A tryptophan on a loop of the tail terminator protein is the landmark of this binding site. Beside it is a proline, and the nearby strands carry an aspartate and several arginines. The starting design, a 90-residue minibinder, meets this surface with its first two helices.

Target sequence: MIELLDREAPPDVRFLRAWLLPVGGGVGAKREPGDPFPFTLIQKFDGWENSHTQYGFYQFDHLAVAADGKSAYTACEDYARTIKRRMLYLRDHPWTEVDVPGWGLATADRVRCTESPRHDPYNNTDVERFIARYSVHLRLVTVAS

Starting binder: SDADMVESLKEAVERLEKADLSKEDVRHLHKDKAVQTVEILLDSGILRKLPDEVLELNAFIERFDVSNPEDVERYKEMAEKILNEFERLQ

Here is the predicted structure of the unmutated complex.
């Protein structure tokens, strides 16, 4: 009988949502009808884990419509830049703790913007899209047994 | 900003001073945070202002053993030197 591992990663999309929601708009892995604009759609496209760290690689699709006197392009660009500044706060402050709903306090050991926001036309009506990519290394937490 | 990076280095030292290093998970956490803090310094304007100090810390950080009290003290000494010299340059 082998004892099971006693370390667990925080839920990564939930971590990112908790960190990014204060920017405004919506954040999640899935967009539902009625979700607000602007919105950050998070897609994990790669990842792995060792005994202390979960390595995740994410594409953020930033979606926006015209609002507050701004075109959809400008609204989306400004939103994407604000999200980037918030993500880079984590890069620059490694000891930042995020209170993840249903989990507790979590920290990211390393955050990098691996592809800066760029316009990638949604080609579907009034919605503009900027795409960015980030790597996020989440600290596994020892689970009390 | 350079000031933000110096604050991150200061926080890394302060947290290390309070840490229970008898626990393996704590040692691993602090090693990783120290490495990330040094990476930030290398990417900042602090490297241009204090190149010898930052490069010496970077060379040390690869072999930094958090379970060795002498290494912990050396890390803190190098970090405090950077903090003090940056403040003097302001």
């Amino acid at each position: 009988m082998i004892e099971l591992l006693d370390r667990e990663a925080p839920p990564d999309v939930r971590f990112l949502r908790a960190w990014l929601l204060p920017v405004g708009g919506g954040v999640g892995a899935k967009r539902e009808p009625g979700d607000p604009f602007p919105f950050t759609l998070i897609q994990k496209f790669d990842g792995w884990e060792n005994s202390h760290t979960q390595y995740g690689f994410y594409q953020f699709d930033h979606l926006a419509v015209a609002a507050d006197g701004k075109s959809a392009y400008t609204a989306c660009e400004d939103y994407a830049r604000t999200i980037k500044r918030r993500m880079l706060y984590l890069r620059d402050h490694p000891w930042t703790e995020v209170d993840v709903p249903g989990w507790g306090l979590a920290t990211a050991d390393r955050v990098r913007c691996t592809e800066s926001p760029r316009h990638d036309p949604y080609n579907n009506t009034d919605v503009e899209r900027f795409i960015a990519r980030y790597s996020v290394h989440l600290r596994l937490v020892t689970v009390a047994s | 900003s350079d000031a933000d990076m110096v604050e991150s280095l200061k926080e890394a030292v302060e947290r290390l001073e309070k840490a229970d290093l008898s626990k393996e998970d704590v040692r691993h956490l602090h090693k990783d945070k120290a490495v990330q803090t040094v990476e930030i310094l290398l990417d900042s304007g602090i490297l241009r202002k204090l190149p010898d100090e930052v490069l010496e810390l970077n060379a040390f950080i690869e072999r930094f053993d958090v379970s060795n009290p002498e290494d912990v003290e050396r890390y803190k000494e190098m970090a405090e030197k950077i903090l003090n010299e940056f403040e003097r340059l302001q």

Everything said here about binding is inferred from computed structures, and neither the structures nor the outcomes were measured. Each step makes one mutation in the current lead, meaning the best binder so far, and a mutation is carried forward only if it improves on that lead.

## Step 1: S8→Y

The predicted interaction between the target and the S8→Y variant suffers badly. In the starting binder, S8 on helix 1 hydrogen bonds to the backbone of target D92. With tyrosine there, the binder has no reliable placement on the target. A serine that reaches the backbone must sit close to it, so there is probably too little room for an aromatic ring.

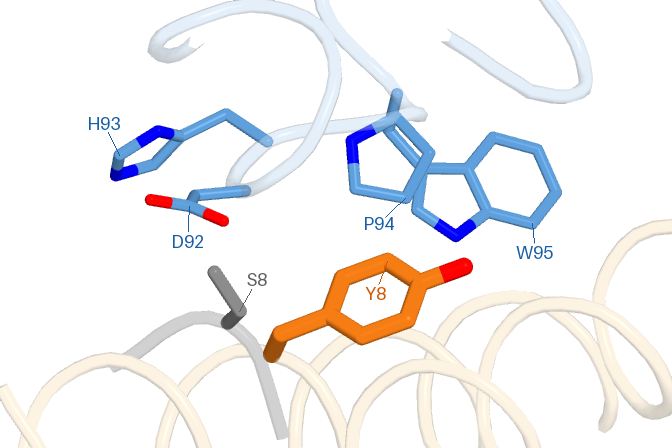
S8→Y beside target D92, H93, P94 and W95, with the old side chain in gray, the new one in orange and target residues in blue. Dashes in these pictures mark polar contacts in a single prediction; the description keeps to bonds found in a majority of the models.

## Step 2: A12→L

For A12→L, the predicted outcome is a large loss of affinity. A12, on helix 1, only grazes the target's tryptophan, W95. Leucine could in principle cover more of the ring, but the variant yields no dependable model of the complex. Light contact evidently need not mean there is space to fill.

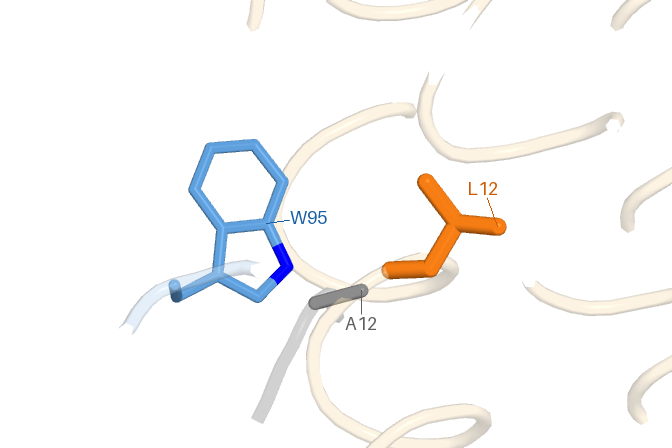
A12→L next to target W95.

## Step 3: E39→A

With E39→A in place, binding is predicted to be weaker than for the current lead. E39, on helix 2, forms salt bridges with target R110 and R112, whereas alanine makes no consistent contact. Alanine suits a helix well, so the likely cost is the missing carboxylate opposite those arginines.

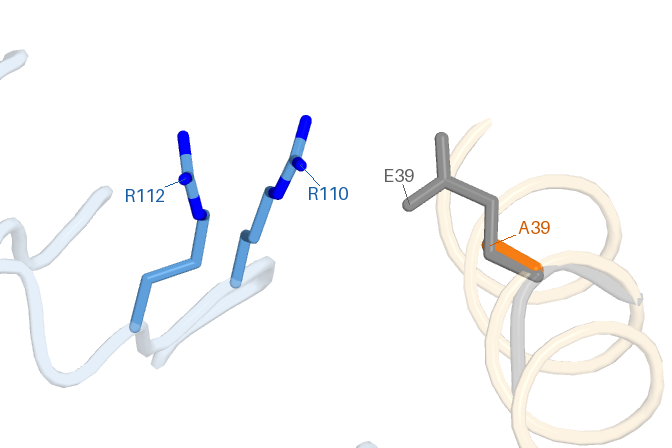
E39→A with target R110 and R112.

## Step 4: L29→D

Bearing L29→D, the binder is expected to bind far less strongly. L29, on helix 2, rests against target W95 and R139, and the aspartate variant cannot be placed with confidence. An acid might pair with the arginine, but it also brings a charge up against the tryptophan and near target D109, which may cost more than it gains.

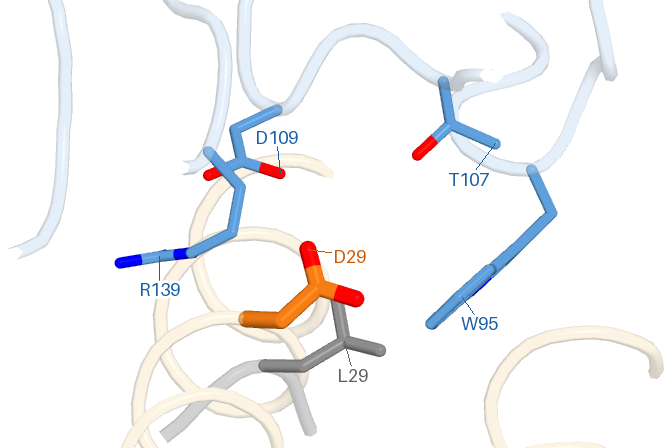
L29→D among target W95, T107, D109 and R139.

## Step 5: D25→Y

As far as predicted binding goes, D25→Y is detrimental. D25, on helix 2, makes a salt bridge with target R7 and a hydrogen bond to target T142. Tyrosine leans on R7 but keeps neither bond, and binder H28 also loses its hydrogen bond to target R139. The ring's packing seems a poor trade for these polar contacts.

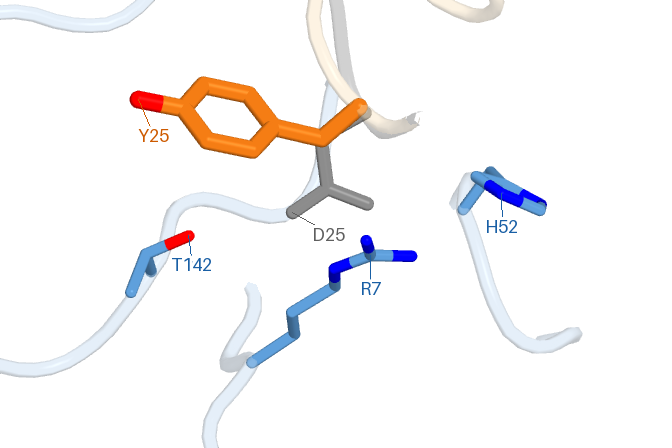
D25→Y with target R7, H52 and T142.

## Step 6: H30→F

The modelled interaction suffers greatly in the H30→F variant. Both side chains lie against target W95 from helix 2, so the differences show up elsewhere. Binder A12 now packs against W95, and binder R15 gains a hydrogen bond to the W95 backbone and a salt bridge with target E97. Meanwhile, binder L29 comes off W95 and binder E39 loses its salt bridge with target R112.

This may be a shift that favors helix 1 at the expense of helix 2, though the contacts alone don't explain so large a drop.

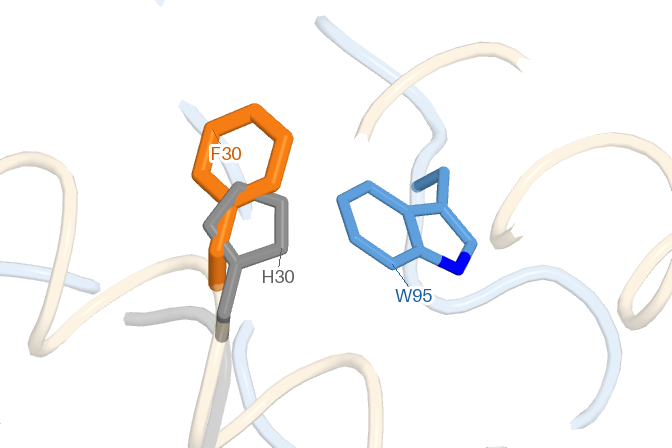
H30→F against target W95.

## Step 7: K33→L

The prediction for K33→L is a steep loss of affinity. From helix 2, K33 lays its hydrocarbon stem along target P94 and W95. Its amine hydrogen bonds to target T107 and the backbone of target P94 and A108, and forms a salt bridge with target D109. The leucine variant has no trustworthy binding pose, presumably because leucine can imitate only the greasy part of lysine.

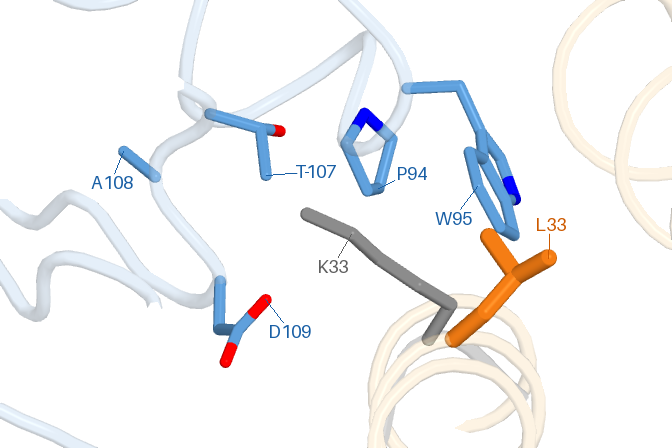
K33→L, overlaid on the earlier design's pose, with target P94, W95, T107, A108 and D109.

## Step 8: L29→F

Carrying L29→F, the binder is predicted to hold the target much less tightly. Leucine fits against target W95 and R139, but with phenylalanine no convincing complex emerges. An aromatic ring can pair well with either tryptophan or arginine, so the problem is more likely its bulk and rigid shape.

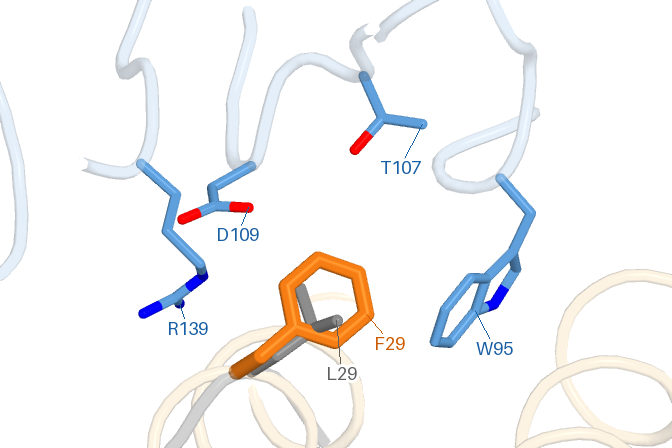
L29→F among target W95, T107, D109 and R139.

## Step 9: E24→L

For computed binding, E24→L is highly detrimental. E24, on helix 2, forms a salt bridge with target R7 and a hydrogen bond to target H52. Leucine can make neither, and the binder's position on the target becomes uncertain. This part of the site appears to need a polar partner.

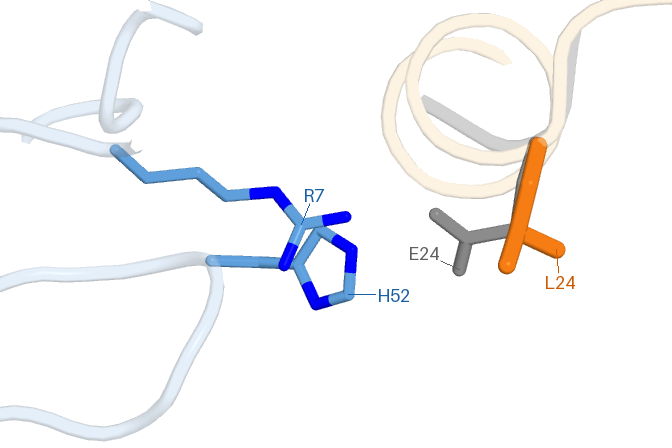
E24→L, overlaid on the earlier design's pose, with target R7 and H52.

## Step 10: A12→E

The predicted interaction suffers heavily with A12→E. Where alanine brushes target W95, glutamate leaves the complex without a well-defined arrangement. A hydrophobic and a charged replacement have now fared alike, which points to size as the likely constraint at this position.

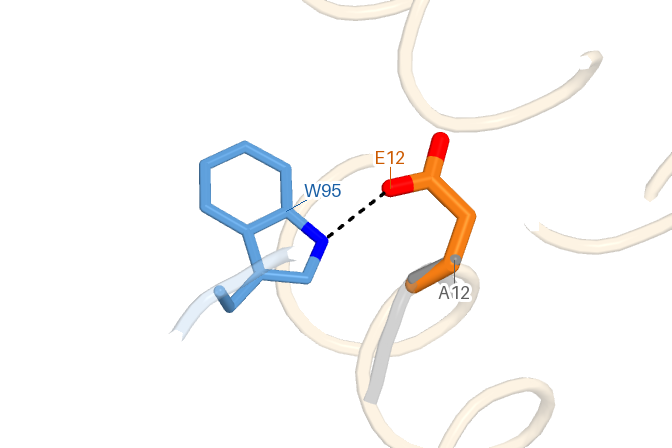
A12→E next to target W95.

## Step 11: D32→T

For D32→T, the predicted outcome is a gain of affinity. D32, on helix 2, has a salt bridge with target R139 but also sits close to the negative charge of target D109. Threonine packs against D109 and still engages R139, now through a hydrogen bond.

Relief from the repulsion probably outweighs the lost salt bridge, which is a good reason to check all of a charge's neighbors. D32→T is kept, and this variant replaces the starting design as the current lead.

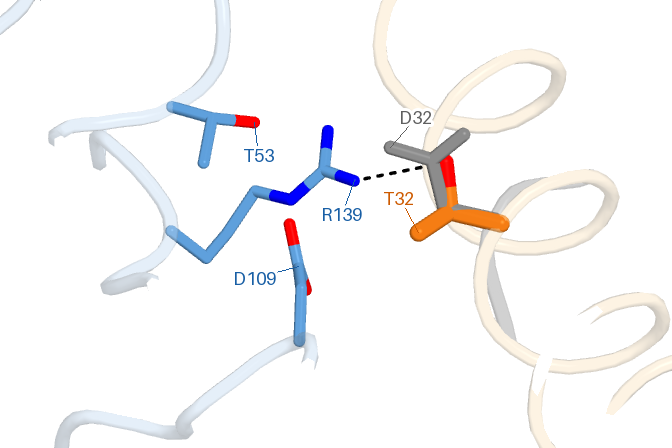
D32→T with target T53, D109 and R139.

## Step 12: D4→K

With D4→K in place, modelled binding is far weaker than for the current lead. D4, early in helix 1, rests against target H93, while lysine finds no lasting partner. That contact alone hardly explains the size of the loss. Acidic residues tend to stabilize the N-terminal end of a helix, so reversing the charge may also unsettle the binder itself.

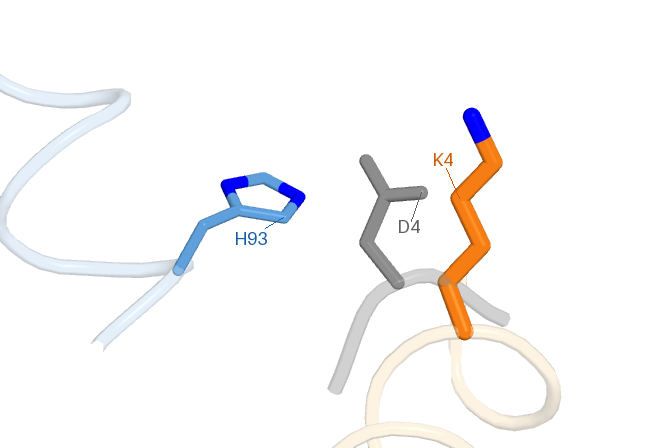
D4→K beside target H93.

## Step 13: E39→K

Bearing E39→K, the binder is predicted to bind less strongly. The salt bridges with target R110 and R112 give way to a positive charge near R110, and binder D4 loses touch with target H93. Together with the alanine result, this suggests that the negative charge is what makes E39 useful.

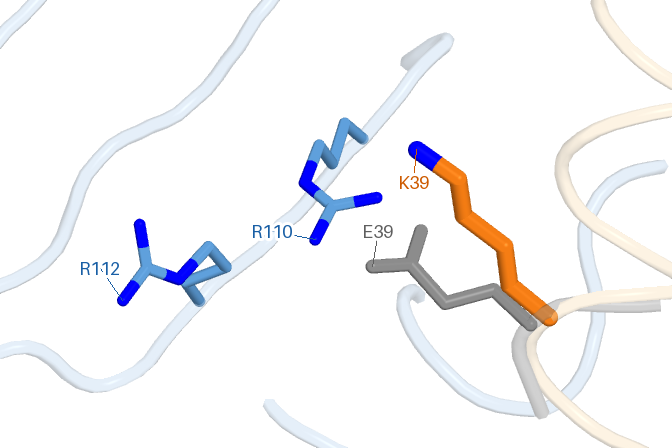
E39→K with target R110 and R112.

## Step 14: K33→Y

In terms of expected binding, K33→Y is very detrimental. Lysine ties together target P94, W95, T107, A108 and D109, and the tyrosine variant gives no credible bound arrangement. Tyrosine offers both a packing surface and a hydrogen bond donor, but like leucine it lacks a positive charge on a slender, flexible arm. That combination is probably what this spot needs.

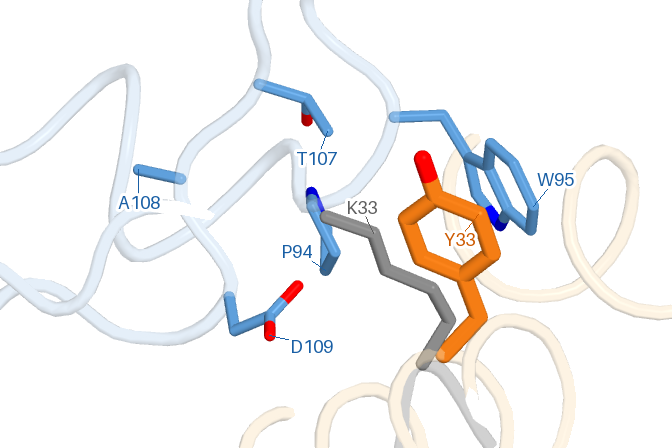
K33→Y, overlaid on the earlier design's pose, with target P94, W95, T107, A108 and D109.

## Step 15: I40→Y

The computed interaction between the target and the I40→Y variant suffers severely. I40, on helix 2, sits against target D92 and P94. Tyrosine keeps D92 but exchanges P94 for target R91. The larger ring may fit this surface less snugly, although such a modest change in contacts doesn't account for the whole effect.

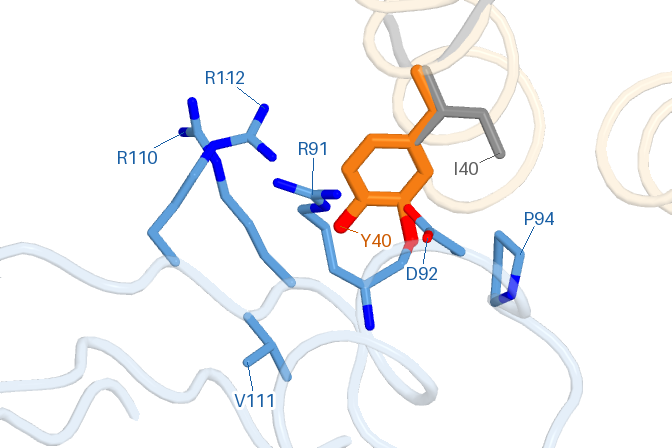
I40→Y with target R91, D92, P94, R110, V111 and R112.

## Step 16: T32→G

The predicted result of T32→G is a loss of affinity. Threonine's packing against target D109 and its hydrogen bond to target R139 both disappear, leaving only a glancing contact with R139. Glycine also tends to destabilize helices, so the variant may pay both at the interface and within helix 2.

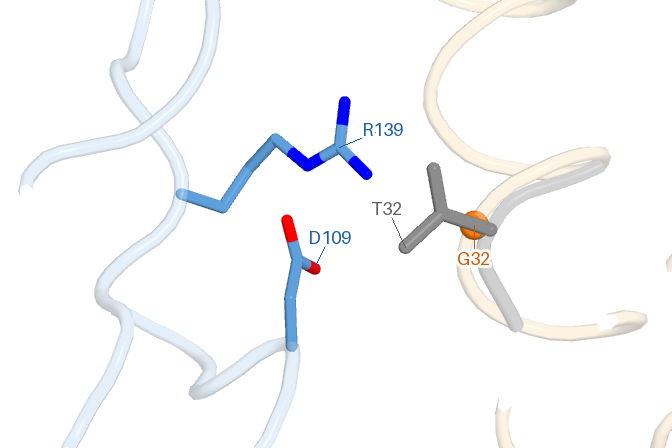
T32→G with target D109 and R139.

## Step 17: T32→V

With T32→V in place, binding is expected to be much weaker than for the current lead. Valine still packs against target D109, but the hydrogen bond to target R139 is gone, as is the contact between binder D4 and target H93.

Valine is nearly threonine's shape, with a methyl in place of the hydroxyl, so the comparison argues that the hydroxyl matters. It may fare worse than glycine because it holds a nonpolar group against charged residues, where glycine would leave room for water.

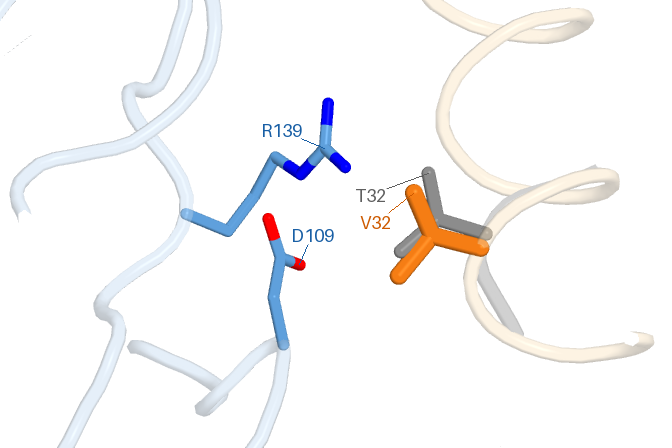
T32→V with target D109 and R139.

## Step 18: L29→N

Carrying L29→N, the binder is predicted to bind more strongly. Asparagine preserves leucine's packing against target W95 and R139 and adds a hydrogen bond to R139. It has neither aspartate's charge nor phenylalanine's bulk, which plausibly explains why it succeeds where they fail.

Other contacts adjust too. Binder R15 gains a salt bridge with target E97, while binder K33 loses its hydrogen bonds to the backbone of target P94 and A108 and ends up near the like charge of R139. The gain therefore can't be pinned on the new hydrogen bond alone. L29→N joins D32→T in the current lead.

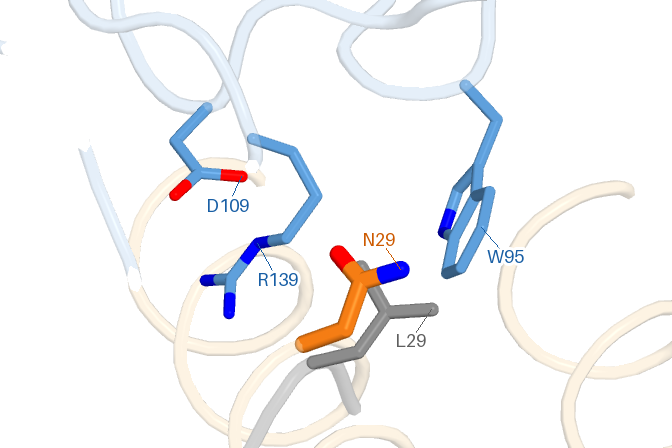
L29→N with target W95, D109 and R139.

## Step 19: D25→N

As far as predicted binding goes, D25→N is strongly detrimental. In the current lead, D25 hydrogen bonds to target T142, whereas asparagine only skims target R7 and H52. Both asparagine and tyrosine lose the T142 bond, suggesting that the carboxylate holds it in place. Attraction to R7 may also contribute, although D25 no longer shows a salt bridge to it in this lead.

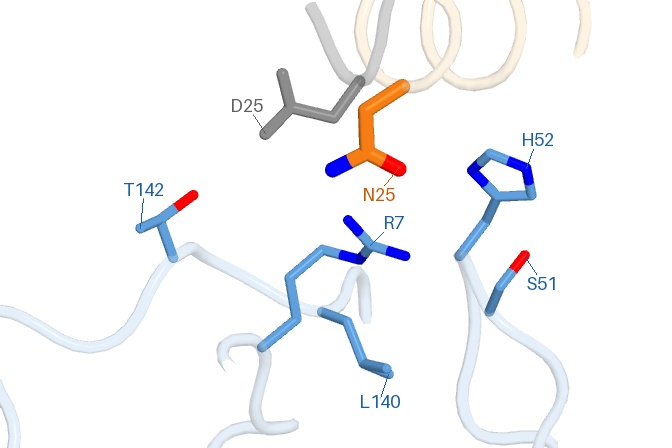
D25→N with target R7, S51, H52, L140 and T142.

## The resulting design

The best design overall is L29→N + D32→T. Its interface is modelled with confidence, and it is predicted to bind far better than the starting binder.

Final sequence: SDADMVESLKEAVERLEKADLSKEDVRHNHKTKAVQTVEILLDSGILRKLPDEVLELNAFIERFDVSNPEDVERYKEMAEKILNEFERLQ

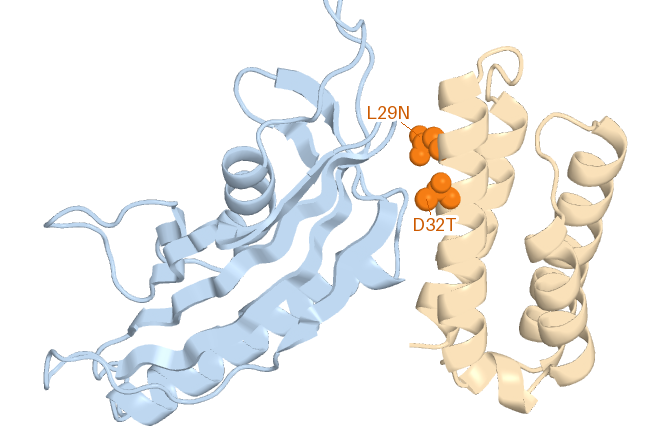
The whole final complex, with the target in pale blue, the binder in pale orange and the side chains of L29→N + D32→T as orange spheres.

## What this target wants

The predictions favor a binder that packs closely around target W95 and meets the neighboring charges with well-matched polar groups. Binder E11, R15, N29, H30 and K33 all touch the tryptophan. Lysine is the preferred residue at 33, where it both packs against the loop and pairs with target D109. Facing target R139, small, neutral side chains that can hydrogen bond do best: asparagine at 29 and threonine at 32, supported by binder H28.

On either side of this center, the predictions favor keeping the binder's acids. That means E39 opposite target R110 and R112, E24 at target H52, D25 at target T142 and D4 at target H93. They also favor small residues at binder positions 8 and 12, histidine over phenylalanine at 30 and isoleucine over tyrosine at 40. Binder M5 touches target D92 and binder Q36 reaches target R110 and R112, but neither is tested by mutation.

The changes to avoid are those that bring an acid close to target D109, put a positive charge opposite target R110, or replace a hydrogen-bonding group with plain hydrocarbon. Be wary of added bulk as well, since every phenylalanine or tyrosine introduced here lowers predicted binding.